A phenylalanine on a helix of N5-carboxyaminoimidazole ribonucleotide mutase sits at the heart of this binding site, between a leucine-rich patch and a largely hydrophobic loop.

The target's sequence is: MGSRSDWPHLRPAQSYLRRQNIPTEVRVVSAHRTPLRLLGYARSARKRGLRILIAGAGGAAHLPGMAAALTPLPVLGVPIPGKALRGLDALLSIAQMPAGIPVATFPIGRKGALAAARFAASLLKNLP

The starting design, a 79-residue minibinder, is: MKYDLNVVVEHEGKLYMIVFLNGILVSSSKLPPELVEKIKAALEERAKSLPKGEEVFVPLTIKFNGEEYRVFAQVFRVD

Backbone model:
Amino acid sequence: MGSRSDWPHLRPAQSYLRRQNIPTEVRVVSAHRTPLRLLGYARSARKRGLRILIAGAGGAAHLPGMAAALTPLPVLGVPIPGKALRGLDALLSIAQMPAGIPVATFPIGRKGALAAARFAASLLKNLP
Amino acid sequence: MKYDLNVVVEHEGKLYMIVFLNGILVSSSKLPPELVEKIKAALEERAKSLPKGEEVFVPLTIKFNGEEYRVFAQVFRVD
């Protein structure tokens, strides 16, 4: 996630995955403030044994797209509601990623976080 | 009927993604356009009985140009 304020919207995803006995880790990584941490995290994720990234971000939600550009892992994008546009700006930023760097796009907020977690669980059951 | 599709495609150990929102291709990994359309049609056929506002996970296999592609999608019925 891009900020700690995103956590209340994303917590349902971890809760769901833990009930499914799927190991999870949660990290705060700002695409704006800590670009080198994002680079290191995304490029090492597969080697560390991570299978899927769920990336939540508000505002101009650059985190999911930047992570998707840096990792071969599936990136599941969850737009986080902000003050002005209630998450529409985040949704549009995720959906408008250039061709060749797709990010799966889920509903805004808690519903999207839960839907992303369900899809991640289903992928893990079916991927080699 | 209109669907949102979040699609993961596996072929020869590599993963590709395809995203449709409201029936419109929004983003795709580099894949042959004919394959992308075949995948979309197969997913929508498998989900044609899905009620409005509901979602389903769809696993399927597509043969294209003599090769097999494994497809795993979240399909959401928009209208």
């Amino acid at each position: 996630m891009g900020s700690r304020s995103d956590w209340p919207h994303l917590r349902p995803a971890q809760s769901y995955l833990r009930r499914q006995n799927i190991p999870t880790e949660v990290r705060v990584v700002s695409a704006h403030r800590t670009p080198l941490r994002l680079l290191g995290y995304a490029r090492s994720a597969r080697k560390r044994g991570l299978r899927i990234l769920i990336a939540g971000a508000g505002g101009a939600a650059h985190l999911p797209g930047m992570a998707a550009a840096l990792t071969p892992l599936p990136v599941l994008g969850v737009p986080i509601p902000g003050k002005a546009l209630r998450g529409l700006d985040a949704l549009l930023s995720i959906a408008q990623m250039p061709a060749g760097i797709p990010v799966a796009t889920f509903p805004i907020g808690r519903k999207g976080a839960l839907a992303a977690a369900r899809f991640a669980a289903s992928l893990l059951k079916n991927l080699p | 009927m209109k669907y949102d599709l979040n699609v993961v495609v596996e072929h020869e150990g590599k993963l590709y993604m395809i995203v449709f929102l409201n029936g419109i291709l929004v983003s795709s990994s580099k894949l042959p356009p004919e394959l992308v359309e075949k995948i979309k049609a197969a997913l929508e056929e498998r989900a044609k009985s899905l009620p409005k506002g509901e979602e389903v996970f769809v696993p399927l296999t597509i043969k294209f140009n003599g090769e097999e592609y494994r497809v795993f999608a979240q399909v959401f019925r928009v209208d």

That phenylalanine, F119, lies against V8, F57 and Q74 on the binder's strands. Every structure and every change in binding here is computed, and none is measured. Each round makes substitutions in the template, the best binder so far.

Problem. Round 1 changes P to A at position 59, on strand 4, where the proline grazes target N126. How would you characterise the impact on the bound state?

Solution. It is predicted to be greatly destabilised, with no reliable binding arrangement. So faint a contact does not explain the loss. The template stays.

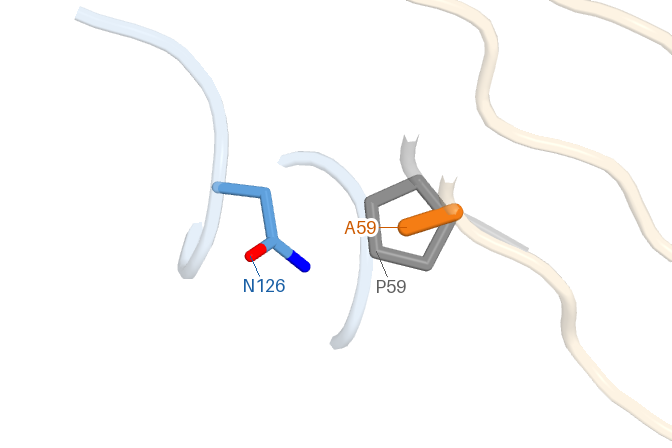
P to A at position 59 beside N126, with the old side chain gray, the new one orange and target residues blue. Dashes in these pictures mark polar contacts in a single prediction; the text goes by what most predictions agree on, which may be fewer bonds.

Problem. Round 2 changes F to Y at position 57, R to K at 70, F to I at 72 and Q to Y at 74. On the target, F57 meets F119, S122 and N126; R70 brushes N126 and P128; F72 meets L123, N126 and L127; and Q74 meets F106 and F119. What is your verdict?

Solution. Favourable; predicted binding goes up, and all four enter the template. Y57 hydrogen-bonds to the target backbone at A115 and rests against R118 and F119, while K70 hydrogen-bonds to the backbone at N126. I72 and Y74 keep their predecessors' partners, adding S122 and A115 respectively. Elsewhere, binder E10 gains target L127 and M17 gains V103, while binder V26 loses A95 and S28 loses its backbone bond to G100. A better fit along the helix may outweigh these losses, but no single substitution can be credited.

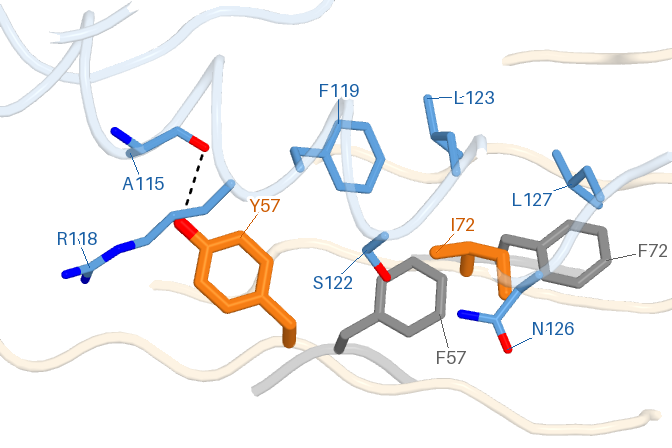
F to I at position 72 and F to Y at 57, with target A115, R118, F119, L123 and L127.

Problem. Round 3 changes K to R at position 14, P to K at 51, Y to R at 74 and F to M at 76. Only Y74 has steady target partners: F106, A115 and F119. Should this set go forward into affinity maturation?

Solution. No; it severely undermines predicted binding, leaving no dependable placement. Putting a charge among hydrophobic residues at 74 is a plausible cause, though it is not isolated.

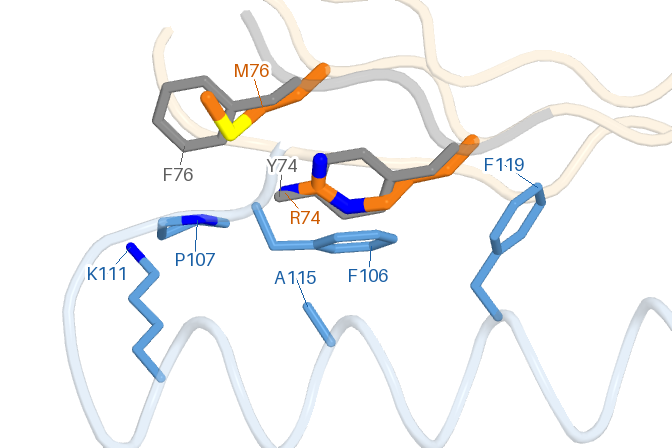
Y to R at position 74 and F to M at 76, near target F106, A115 and F119.

Problem. Round 4 changes only P to K at position 51, a loop residue without lasting target contact. Is this favourable or unfavourable?

Solution. Favourable in the prediction, and K51 joins the template. It has no lasting contact either, so the interface does not explain the gain. A losing set can conceal a useful substitution.

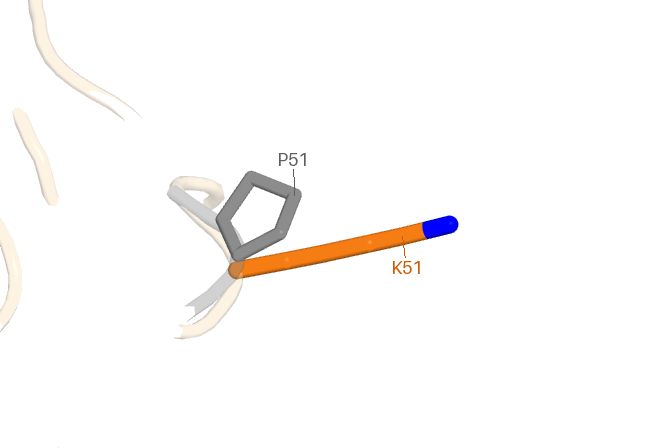
P to K at position 51, with no target residue close enough to draw.

Problem. Round 5 changes E to D at position 55, on strand 4, where the glutamate lightly touches target A115 and R118. What happens to the bound state?

Solution. The modelled complex is destabilised, so E55 stays. Aspartate only brushes A115; its shorter chain probably holds the negative charge too far from R118.

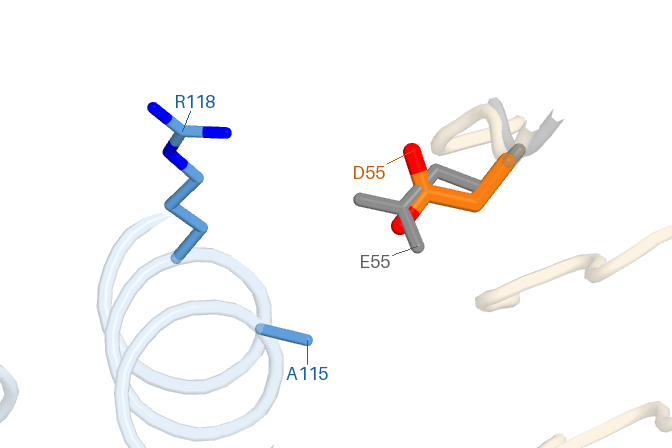
E to D at position 55, with target A115 and R118.

Problem. Round 6 changes S to M at position 27, on strand 3, where the serine rests against target P102. What verdict would you give?

Solution. Unfavourable; predicted binding falls sharply, and S27 stays. No credible complex emerges, perhaps because methionine needs more room than the target's loop allows.

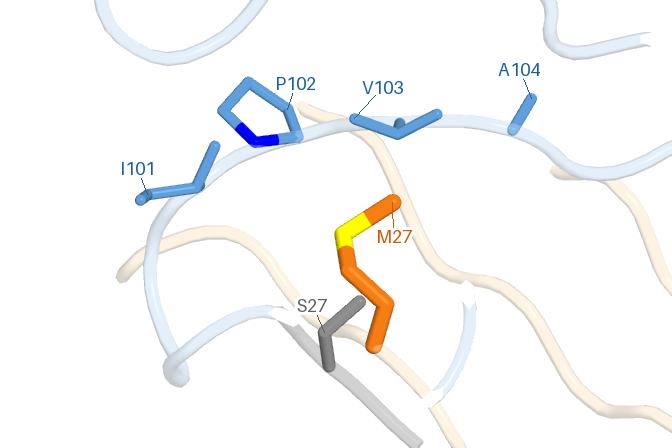
S to M at position 27, beside target I101 to A104.

Problem. Round 7 changes E to L at position 55, replacing the glutamate that skims target A115 and R118. Should it go forward?

Solution. No; it is expected to undermine binding badly, and the binder's placement becomes uncertain. Leucine cannot offer R118 an opposite charge. Together with the aspartate result, this suggests that both charge and reach matter.

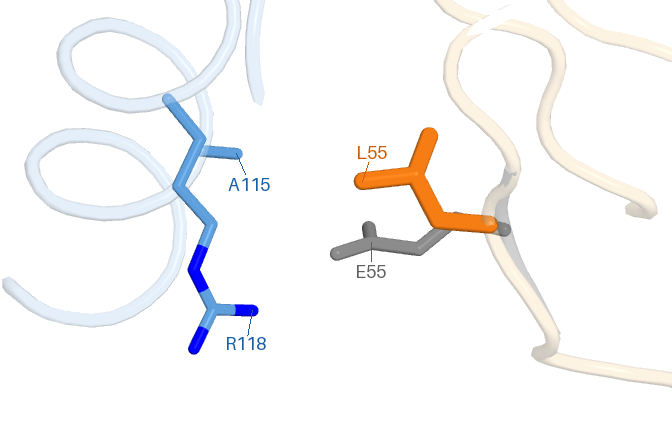
E to L at position 55, overlaid on the template's pose, with target A115 and R118.

Problem. Round 8 changes N to V at position 6, V to L at 19, P to L at 59 and K to N at 70. N6 lies along target A104 to F106, hydrogen-bonding to the T105 backbone. V19 grazes target P102 to T105, P59 grazes N126, and K70 bonds to the N126 backbone. Is the set favourable or unfavourable?

Solution. Strongly unfavourable for predicted binding, and it is dropped. No trustworthy complex remains to inspect. Valine cannot make asparagine's side-chain hydrogen bond, but any of the substitutions could contribute.

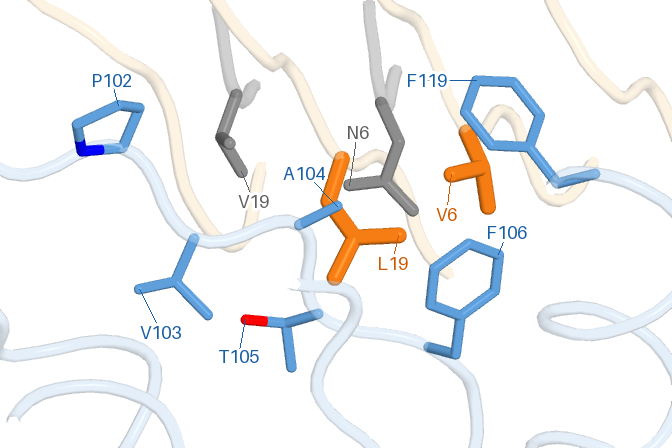
N to V at position 6 and V to L at 19, with target P102 to F106 and F119.

Problem. Round 9 changes I to R at position 72, on strand 5, where the isoleucine nestles against target S122, L123, N126 and L127. How does the bound state respond?

Solution. It is computed to be greatly destabilised, so I72 stays. The binder finds no convincing position, probably because a long, charged side chain suits the leucine patch poorly.

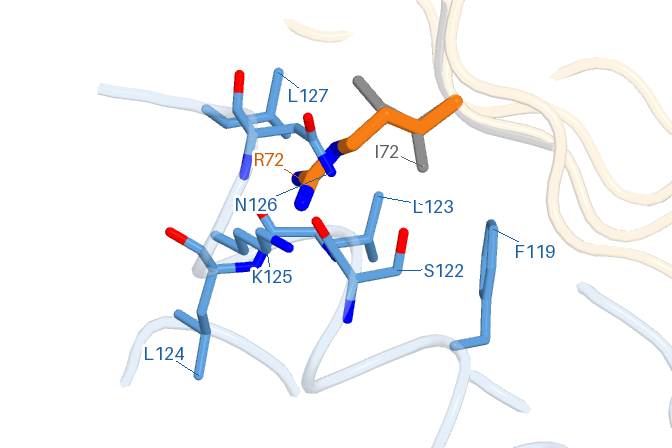
I to R at position 72, overlaid on the template's pose, with target F119 and S122 to L127.

Problem. Round 10 changes Y to Q at position 57, on strand 4. The tyrosine leans on target R118 and F119 and bonds to the A115 backbone. What is your verdict?

Solution. Unfavourable; predicted binding goes down, and Y57 stays. Glutamine still meets F119 and hydrogen-bonds to S122 and the R118 backbone, but the A115 bond disappears. Binder L15 also loses target L127, and I72 loses S122. The new hydrogen bonds apparently cannot replace the ring's broad surface.

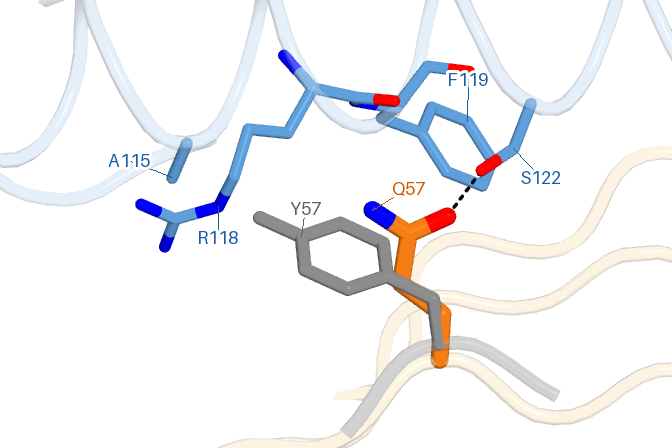
Y to Q at position 57, with target A115, R118, F119 and S122.

Problem. Round 11 changes E to Y at position 10, on strand 1, where the glutamate lies against target L127. Should it go into affinity maturation?

Solution. Yes; it boosts predicted binding and enters the template. Tyrosine keeps L127 and adds P128. Its ring probably covers this nonpolar end of the target better than a charged side chain does.

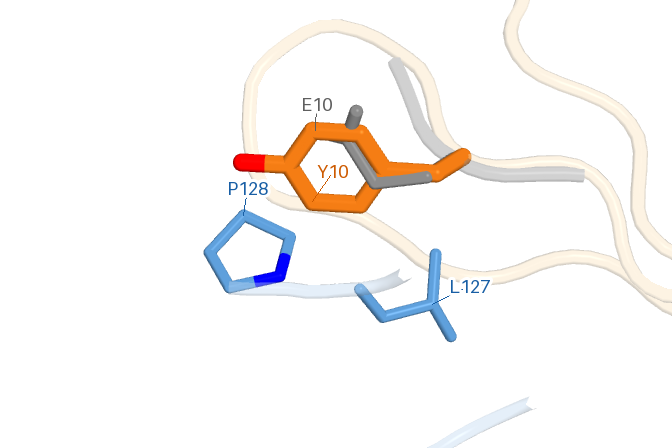
E to Y at position 10, with target L127 and P128.

Problem. Round 12 changes V to I at position 19, on strand 2, where the valine just reaches target P102 to T105. State whether this is favourable or unfavourable.

Solution. Unfavourable in the prediction, so V19 stays. Isoleucine sits more firmly against target V103 and A104, but binder M17 loses V103. The extra bulk may gain contact at its neighbour's expense.

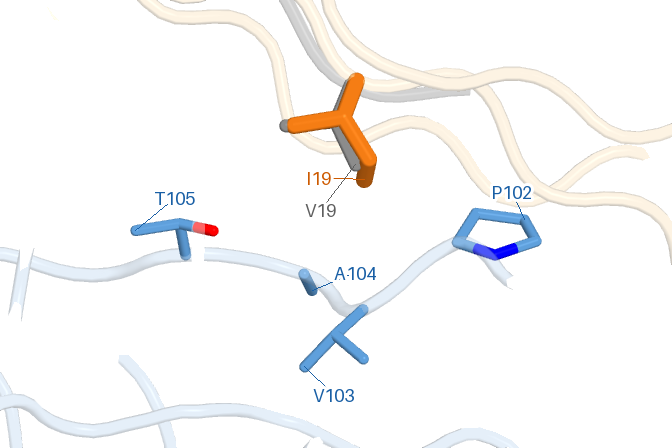
V to I at position 19, with target P102 to T105.

Problem. Round 13 changes N to E at position 6, G to D at 53, E to N at 55 and Y to F at 57. N6 and Y57 bond to the target backbone at T105 and A115, G53 grazes target K111, and E55 forms a salt bridge with R118 in this template. How would you characterise the impact?

Solution. The modelled bound state is greatly destabilised, with no reliable geometry, and the template stands. Losing the salt bridge and the side-chain donors to the target backbone could explain this, though their shares cannot be separated.

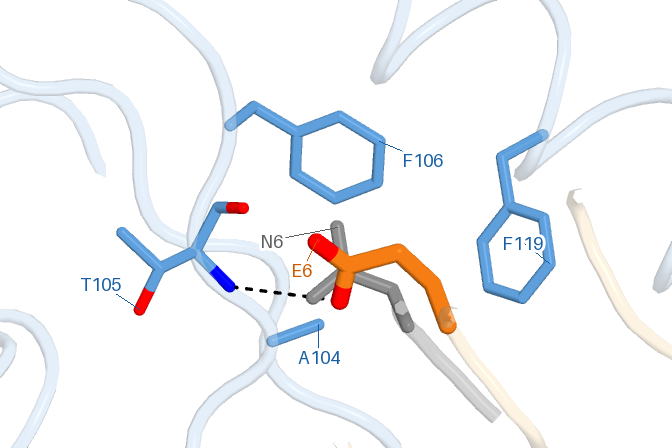
N to E at position 6, with target A104, T105, F106 and F119.

Problem. Round 14 changes P to A at position 59, now on the current template. The proline still grazes target N126. What verdict would you give?

Solution. Favourable; predicted binding goes up, and A59 is carried forward. Alanine also merely grazes N126, so contacts do not explain the reversal from round 1. The effect may depend on the substitutions adopted since.

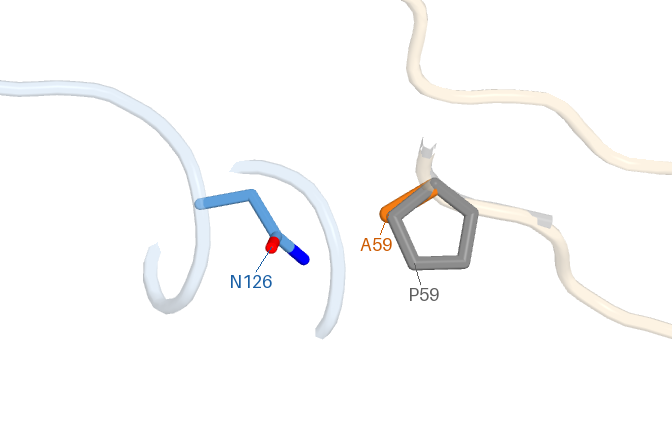
P to A at position 59, beside target N126.

Problem. Round 15 changes I to K at position 72, where the isoleucine meets target S122, L123, N126 and L127. Should it go forward?

Solution. No; it severely undermines computed binding, and no dependable complex is found. As with arginine, the likely cost is burying a charge against leucines.

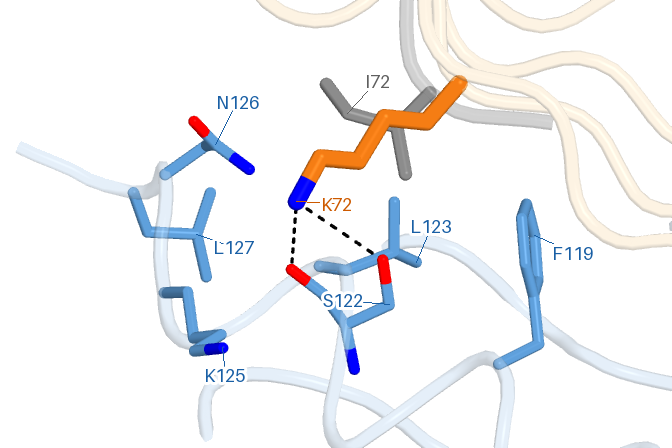
I to K at position 72, with target S122, L123, N126 and L127.

Problem. Round 16 changes N to M at position 6, Y to F at 10, S to A at 29 and A to S at 73. N6 bonds to the target's T105 backbone, Y10 covers target L127 and P128, S29 brushes P102, and A73 brushes F119. Is this favourable or unfavourable?

Solution. Strongly unfavourable for predicted binding, and the set is dropped. The binder cannot be placed with any certainty. Every set that replaces N6 fares badly, which points to its hydrogen bond, but N6 is never changed alone.

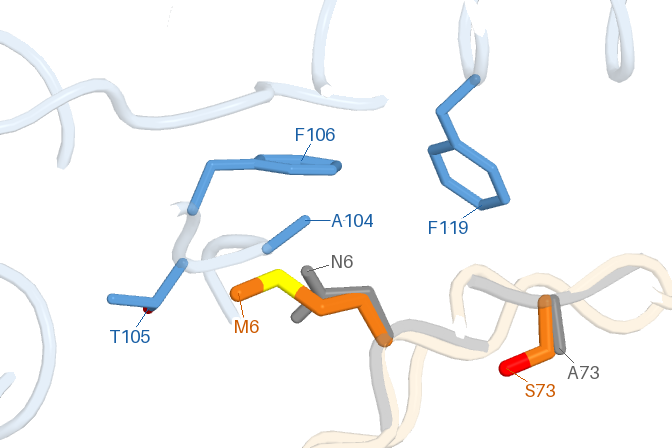
N to M at position 6 and A to S at 73, overlaid on the template's pose, with target A104 to F106 and F119.

The best design is the template from round 14, carrying Y10, K51, Y57, A59, K70, I72 and Y74. It is predicted to bind far better than the start, with a confidently modelled interface.

Its sequence is: MKYDLNVVVYHEGKLYMIVFLNGILVSSSKLPPELVEKIKAALEERAKSLKKGEEVYVALTIKFNGEEYKVIAYVFRVD

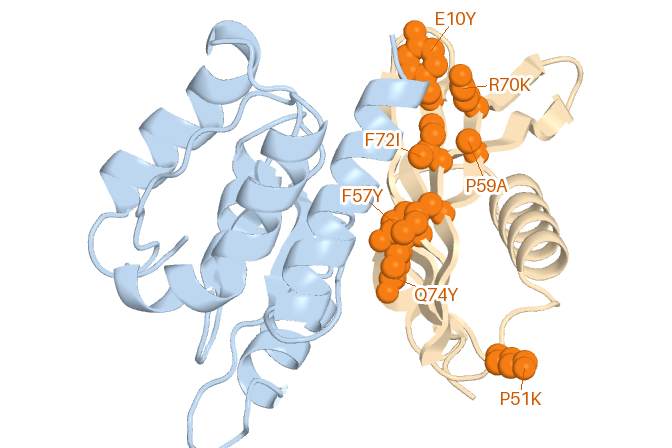
The whole final complex, with the target pale blue, the binder pale orange and side chains that differ from the start as orange spheres.

Against this target, the predictions favour a hydrophobic sheet edged with hydrogen bonds to the target backbone. Binder V8, Y57 and Y74 surround target F119, while I72, L15 and an aromatic Y10 cover the region around L127. Along the target's loop, binder M17 and L21 supply nonpolar surface, with compact residues preferred at 19 and 27. Binder N6, Y57 and K70 supply the hydrogen bonds, to T105, A115 and N126, and a full-length glutamate at 55 suits target R118.

The predictions disfavour positive charge at binder position 72, extra bulk at 19 or 27, glutamine in place of the ring at 57, and a shorter or uncharged residue at 55. Replacing N6 or Y74 also looks risky, though only combined substitutions test this. K51 and A59 help without a clear contact to explain why, so such changes are best judged in the template that will carry them.